# Tuning a nanobody against a mouse NADH dehydrogenase subunit

The starting design is a 123-residue nanobody modelled against mouse NADH dehydrogenase [ubiquinone] 1 alpha subcomplex subunit 2.

Target sequence: AAAAASRAVGAKLGLREIRVHLCQRSPGSQGVRDFIVQRYVELKKAHPNLPILIRECSEVQPKLWARYAFGQEKTVSLNNLSADEVTRAMQNVLSGKA

Starting nanobody: EVQLVESGGRLVRTGGSLRLSCAASGFTISGYDVGWFRQAPGKEREVVAAIIKRLRMTWHADFVKGRFTISRDNAKNTVYLQMNSLKPEDTAVYYCAAFKLPTEEDDPFETYWGQGTQVTVSS

Predicted structure:
Amino acid sequence: AAAAASRAVGAKLGLREIRVHLCQRSPGSQGVRDFIVQRYVELKKAHPNLPILIRECSEVQPKLWARYAFGQEKTVSLNNLSADEVTRAMQNVLSGKA
Amino acid sequence: EVQLVESGGRLVRTGGSLRLSCAASGFTISGYDVGWFRQAPGKEREVVAAIIKRLRMTWHADFVKGRFTISRDNAKNTVYLQMNSLKPEDTAVYYCAAFKLPTEEDDPFETYWGQGTQVTVSS
Repeated sequence: AAAAASRAVGAKLGLREIRVHLCQRSPGSQGVRDFIVQRYVELKKAHPNLPILIRECSEVQPKLWARYAFGQEKTVSLNNLSADEVTRAMQNVLSGKA
Repeated sequence: EVQLVESGGRLVRTGGSLRLSCAASGFTISGYDVGWFRQAPGKEREVVAAIIKRLRMTWHADFVKGRFTISRDNAKNTVYLQMNSLKPEDTAVYYCAAFKLPTEEDDPFETYWGQGTQVTVSS
């Protein structure tokens, strides 16, 4: 029920894509790495038609990018967040609060 | 046909050890991220341990840290879960999964799941 409502809200906002950028090694990306292993499979099941892309690069601070209709984008810093904080940031984007 | 087949689940006493195996056929496991999940009756499936190559990450859940170890033997196309110091709360069906995290918009999210193997830990 909550997953279905979240997906419907995302569709209404015109959300087209989420990209998660992170570093493989840096401490600032540890929460993002933990989030991915803990939550990605469940998250993708709840949003099967929304691309949620994982892109690692050396020496980058982790960020979440949300792409919307008409080329609009928003970004959220994930630097030094815990896995729970990353989860909340993701949920805020999916619900339209970010 | 693409398959993951778990084996090694059985009844053991508290404090005992088991090694679970997950053999892949129809595809090469080394090209995938892998994980072990478990599900107890009436509970949601939860991740136990995973290897995510692109993140150079071998991860174990806090509730199994120090007791369980995930590993992979690419020559045998097999993933393992070594389970030590077993407790009754470890009783569950254990599932192996293989997946790839998408990088580009048109990458499919591929996941494969095994049928599960029952682990029962008696007090």

Numbering runs sequentially along each chain, without an antibody scheme. The binder's CDR2 and CDR3 loops lie across a helical surface that includes target I36, V37 and Y40, and reach strand residues including target I54, R55 and E56. All structures and effects on binding described here come from computation, not from experiment.

Each variant is made from the parent sequence, meaning the best design so far.

## 1. Position 109

The mutation is F to E at position 109, in CDR3, where the ring rests against target Y40 and K44. This variant is predicted to be a much weaker binder than its parent. No reliable pose emerges, plausibly because a carboxylate cannot replace aromatic packing, even beside a lysine. F109 stays.

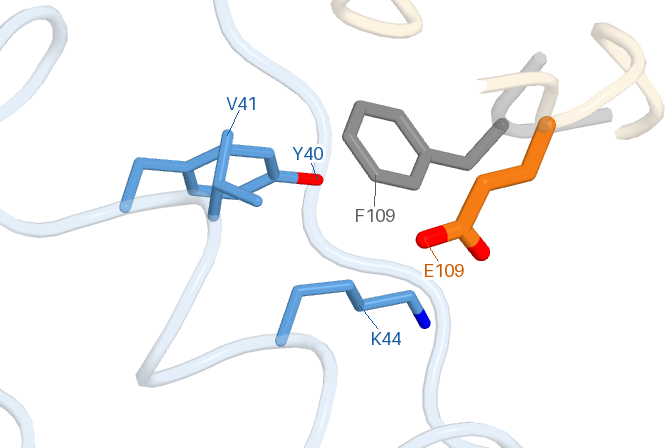
F to E at position 109, with the old side chain gray, the new one orange and target Y40, V41 and K44 blue. In every panel, a dashed line is a polar contact in that particular model; the text follows the consensus of the predictions, so the two can differ.

## 2. Positions 56, 104 and 105

This variant combines R to G at position 56, E to S at position 104 and E to R at position 105. Binder R56 touches target Q24 near the like-charged target R25, and binder E104 pairs with target R55. Binder E105 contacts target P51 and R67 but lies near the target's acidic E17.

The variant is predicted to bind more tightly and becomes the parent sequence. Binder G56 and S104 only graze the target, while R105 keeps the contact with target P51 and forms a salt bridge to target E17, despite target R67 nearby. Better charge matching may help, but this comparison cannot credit any one mutation.

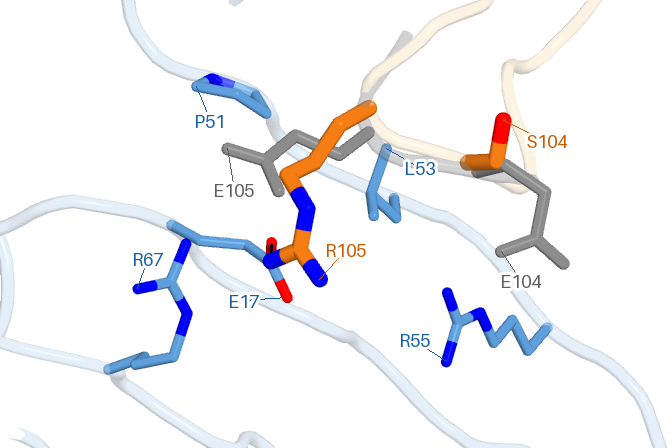
E to R at position 105 and E to S at position 104, with target E17, P51, L53, R55 and R67.

## 3. Positions 104, 109 and 111

Here S to E at position 104 joins F to D at position 109 and T to G at position 111. Binder S104 brushes target L53 and R55, F109 rests on target Y40 and K44, and T111 has no lasting contact. The combination sharply reduces predicted affinity and is dropped. Its pose is uncertain, and as in variant 1, replacing F109 with an acid is a likely cause.

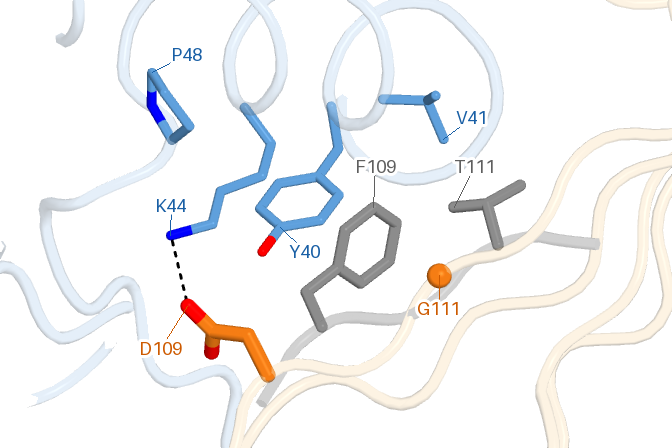
F to D at position 109 and T to G at position 111, with target Y40, V41, K44 and P48.

## 4. Position 101

L to V at position 101 shortens a CDR3 side chain nestled among target I36, Y40 and I54. The variant is modelled as by far the weaker binder, with no dependable pose. Valine is also hydrophobic but probably cannot span this patch between helix and strand. L101 stays.

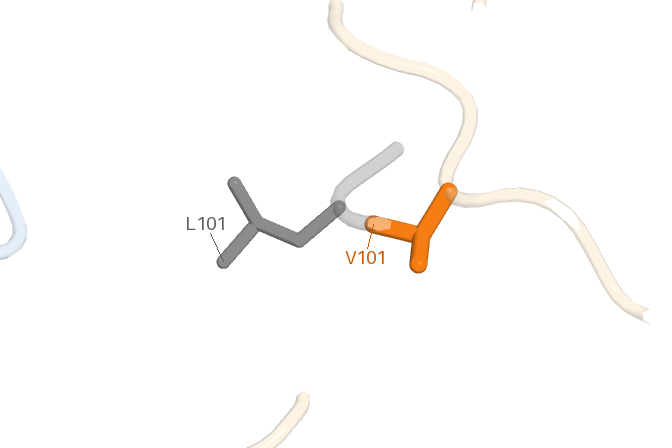
L to V at position 101, with the parent binder overlaid on the variant's pose.

## 5. Position 104

S to E at position 104 replaces a serine that skims target L53 and R55. The variant is expected to bind more tightly and becomes the parent sequence. The restored salt bridge to target R55 is the likely reason, suggesting that variant 2 advanced despite its serine.

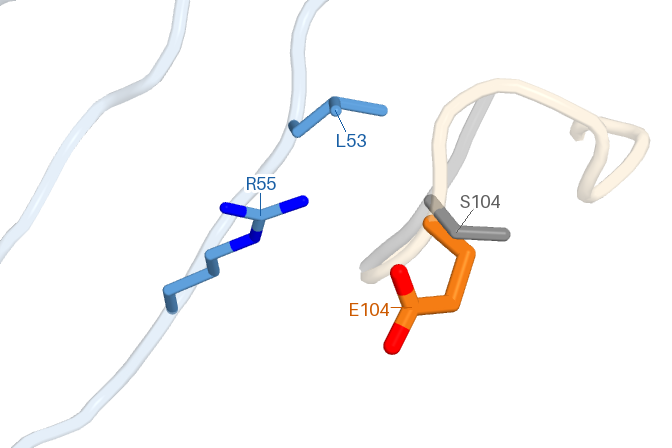
S to E at position 104, with target L53 and R55.

## 6. Position 55

L to F at position 55 enlarges a CDR2 residue touching target L22 and E56. The change is predicted to be roughly affinity-neutral, so L55 stays. The ring also reaches target R33, I36 and I54, while elsewhere binder M57 gains target D34 and binder V47 loses target Q38. The extra contacts bring no clear benefit here.

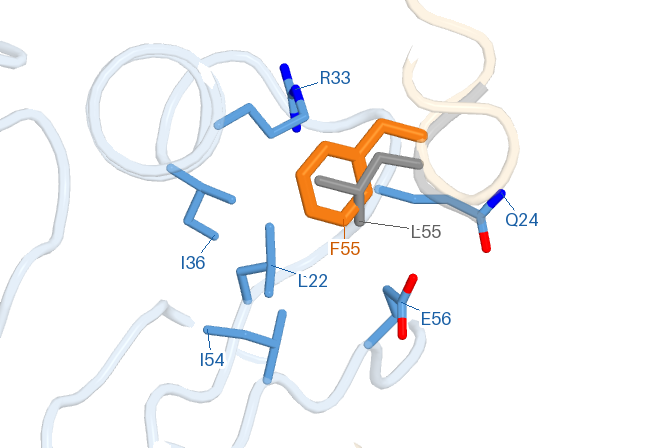
L to F at position 55, with target L22, Q24, R33, I36, I54 and E56.

## 7. Position 54

The mutation is R to K at position 54. This CDR2 arginine forms a salt bridge with target E56 and hydrogen-bonds to the backbone of target I54, while its own backbone bonds to target Q24. The variant is computed to be a far weaker binder and has no convincing pose. Lysine keeps the charge, so arginine's reach and hydrogen-bonding geometry probably matter. Binder R54 stays.

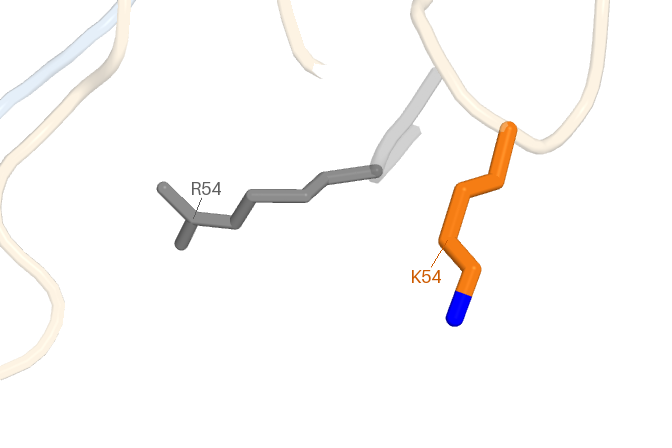
R to K at position 54, with the parent binder overlaid on the variant's pose.

## 8. Position 105

R to E at position 105 reverses a charge that pairs with target E17 and sits near target R67. Predicted binding is much looser, and the pose is unresolved. Complementing target E17 seems to matter more than complementing target R67. R105 stays.

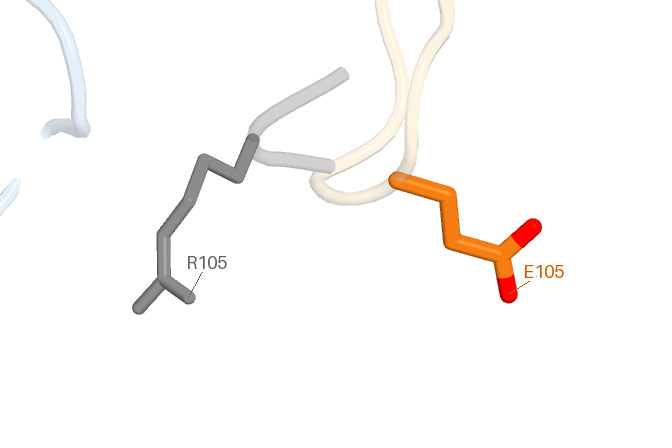
R to E at position 105, with the parent binder overlaid on the variant's pose.

## 9. Position 99

F to W at position 99 enlarges a CDR3 ring lying against target V41. The change enhances predicted affinity and enters the parent sequence. W99 keeps the same partner, and binder M57 gains contact with target V37. The broader indole may cover the helix more fully.

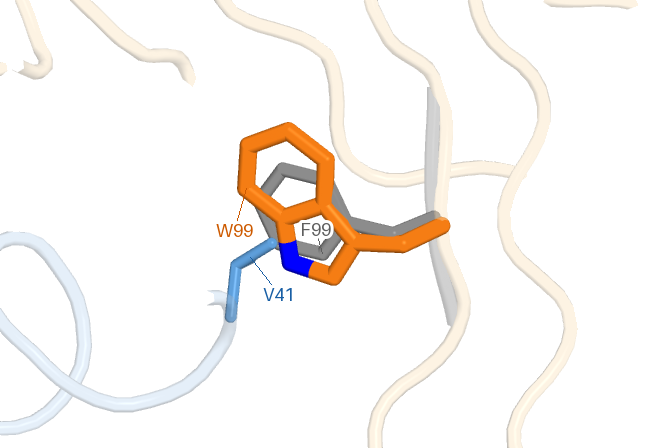
F to W at position 99, with target V41.

## 10. Position 105

R to E at position 105 is now made alongside W99, again replacing the partner of target E17. The variant is predicted to be much the weaker binder and cannot be placed reliably. Repulsion from target E17 remains a plausible cause, and R105 stays.

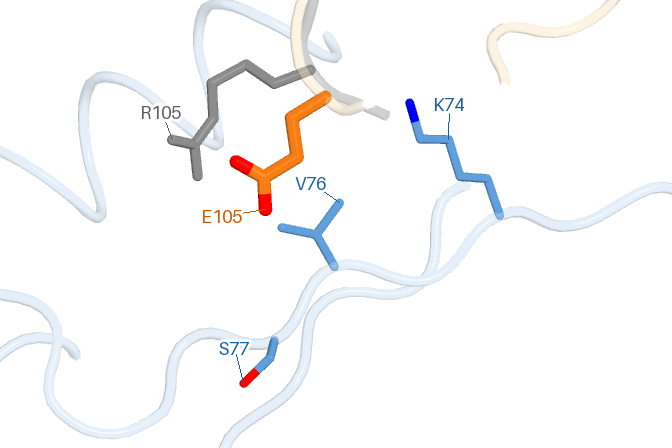
R to E at position 105, with the parent binder overlaid on the variant's pose and target K74, V76 and S77 drawn.

## 11. Positions 33, 56 and 105

This variant carries D to N at position 33, G to R at position 56 and R to E at position 105. Binder D33 and G56 make no persistent contact, while R105 pairs with target E17. Modelled binding is far looser, so the parent sequence stands.

Binder N33 and R56 find no steady partner. E105 touches target P51 and pairs with target R67 but sits near target E17, and packing shifts elsewhere. Given variants 8 and 10, position 105 probably accounts for much of the loss.

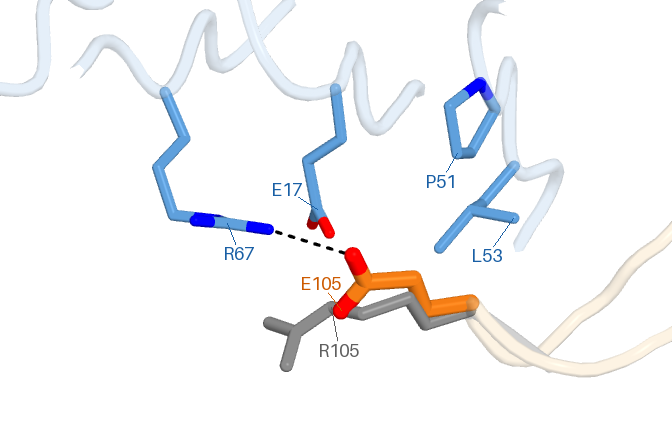
R to E at position 105, with target E17, P51, L53 and R67.

## 12. Position 55

L to F at position 55 is now made alongside W99, in a parent whose leucine touches target L22, R33 and I36. The change is predicted to enhance affinity and is carried forward. Binder F55 adds target I54 and E56, although binder M57 loses target V37.

The ring has the same partners as in variant 6, so its contacts do not explain the different outcome. The parents differ only at position 99, which suggests that the benefit depends on that background.

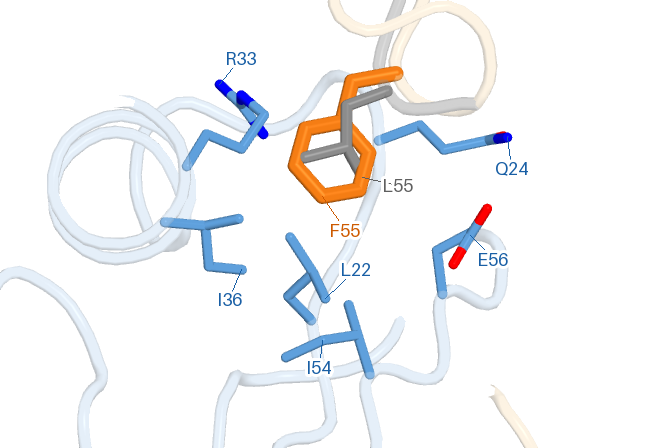
L to F at position 55, with target L22, Q24, R33, I36, I54 and E56.

## 13. Position 57

M to K at position 57 alters a CDR2 residue leaning on target R33. The variant is expected to be a much weaker binder. Lysine puts a positive charge beside that arginine, and binder F55 loses target I54. Repulsion probably outweighs gains such as a hydrogen bond from binder W59 to target D34. M57 stays.

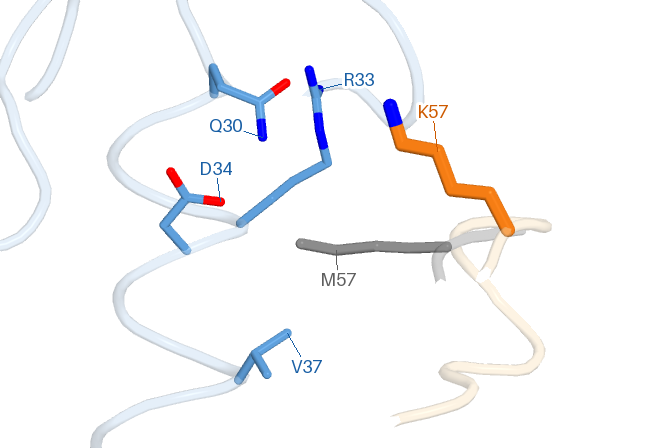
M to K at position 57, with target Q30, R33, D34 and V37.

## 14. Position 111

T to I at position 111 replaces a residue that only just reaches target V41. Predicted binding is about the same, so T111 stays. Isoleucine does settle against that valine, but the contact may be too peripheral to matter.

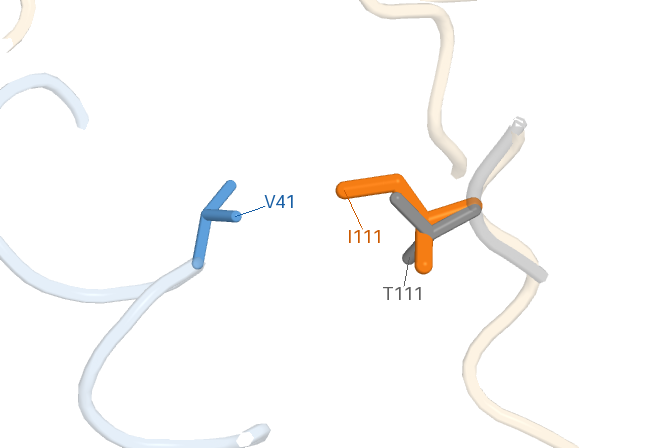
T to I at position 111, with target V41.

## 15. Position 104

E to D at position 104 shortens the acid paired with target R55. The change is computed to be essentially affinity-neutral, and E104 stays. Aspartate keeps the salt bridge, so charge appears more important here than length.

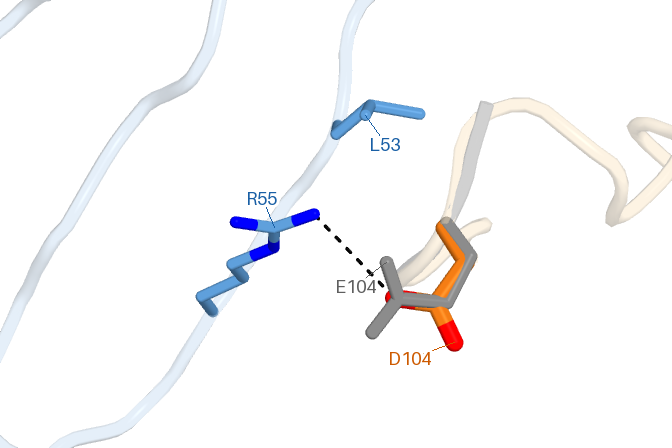
E to D at position 104, with target L53 and R55.

## 16. Position 59

W to T at position 59 replaces a CDR2 ring covering target V37 and Q38. The variant is predicted to be a far weaker binder. Threonine retains only target V37, and although binder M57 now touches that valine too, the lost coverage apparently goes uncompensated. W59 stays.

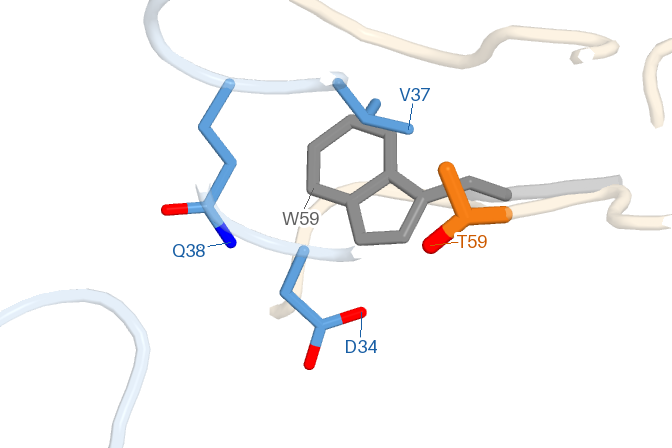
W to T at position 59, with target D34, V37 and Q38.

## 17. Positions 59, 99 and 109

This variant combines W to I at position 59, W to M at position 99 and F to Y at position 109. Binder W59 covers target V37 and Q38, W99 meets target V41, and F109 contacts target Y40, V41 and K44. Predicted binding is much looser, with no trustworthy pose, and the parent sequence stands. Lost aromatic surface may be responsible, but the mutations' effects cannot be separated.

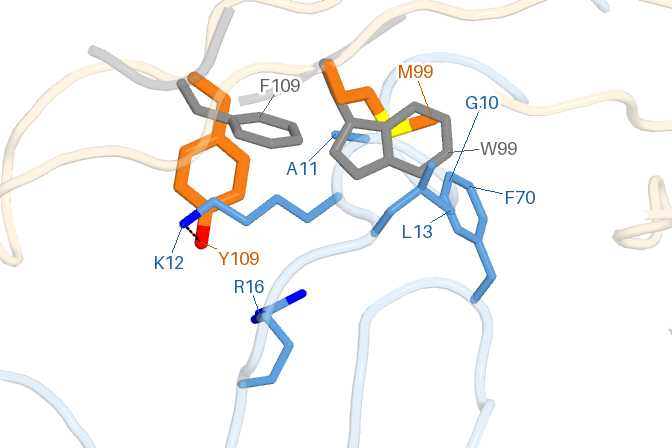
F to Y at position 109 and W to M at position 99, with the parent binder overlaid on the variant's pose near target K12, L13, R16 and F70.

## The final design and what the target favors

The best design overall is variant 12: EVQLVESGGRLVRTGGSLRLSCAASGFTISGYDVGWFRQAPGKEREVVAAIIKRFGMTWHADFVKGRFTISRDNAKNTVYLQMNSLKPEDTAVYYCAAWKLPTERDDPFETYWGQGTQVTVSS

It differs from the start by carrying F55, G56, W99 and R105. Its interface is confidently modelled, and its predicted binding is far stronger.

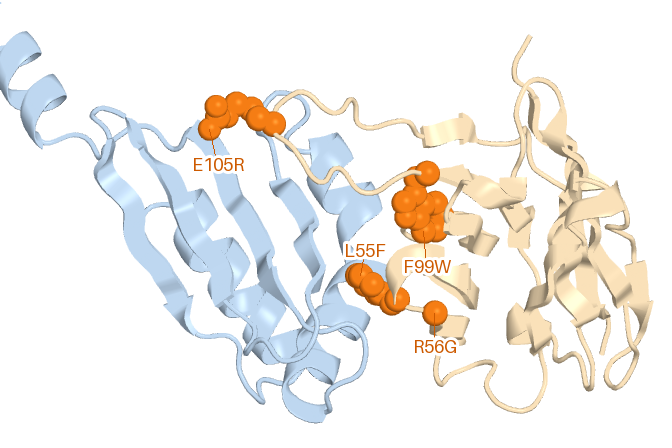
The final complex, with the target pale blue, the binder pale orange and side chains that differ from the start as orange spheres.

The predictions favor broad hydrophobic coverage of the target's helical surface, from I36 to V41. On the binder, that means tryptophan at positions 59 and 99, leucine at 101 and phenylalanine at 109, plus phenylalanine at 55 when W99 is present.

Along the target's strands, they favor matched charges: binder R54 for target E56, either acid at binder position 104 for target R55, and binder R105 for target E17. Binder position 111 accepts threonine or isoleucine, and the contribution of G56 is never isolated.

The predictions argue against acids at binder positions 105 and 109, lysine at 54 or 57, serine at 104, and shrinking the side chains at 59 or 101.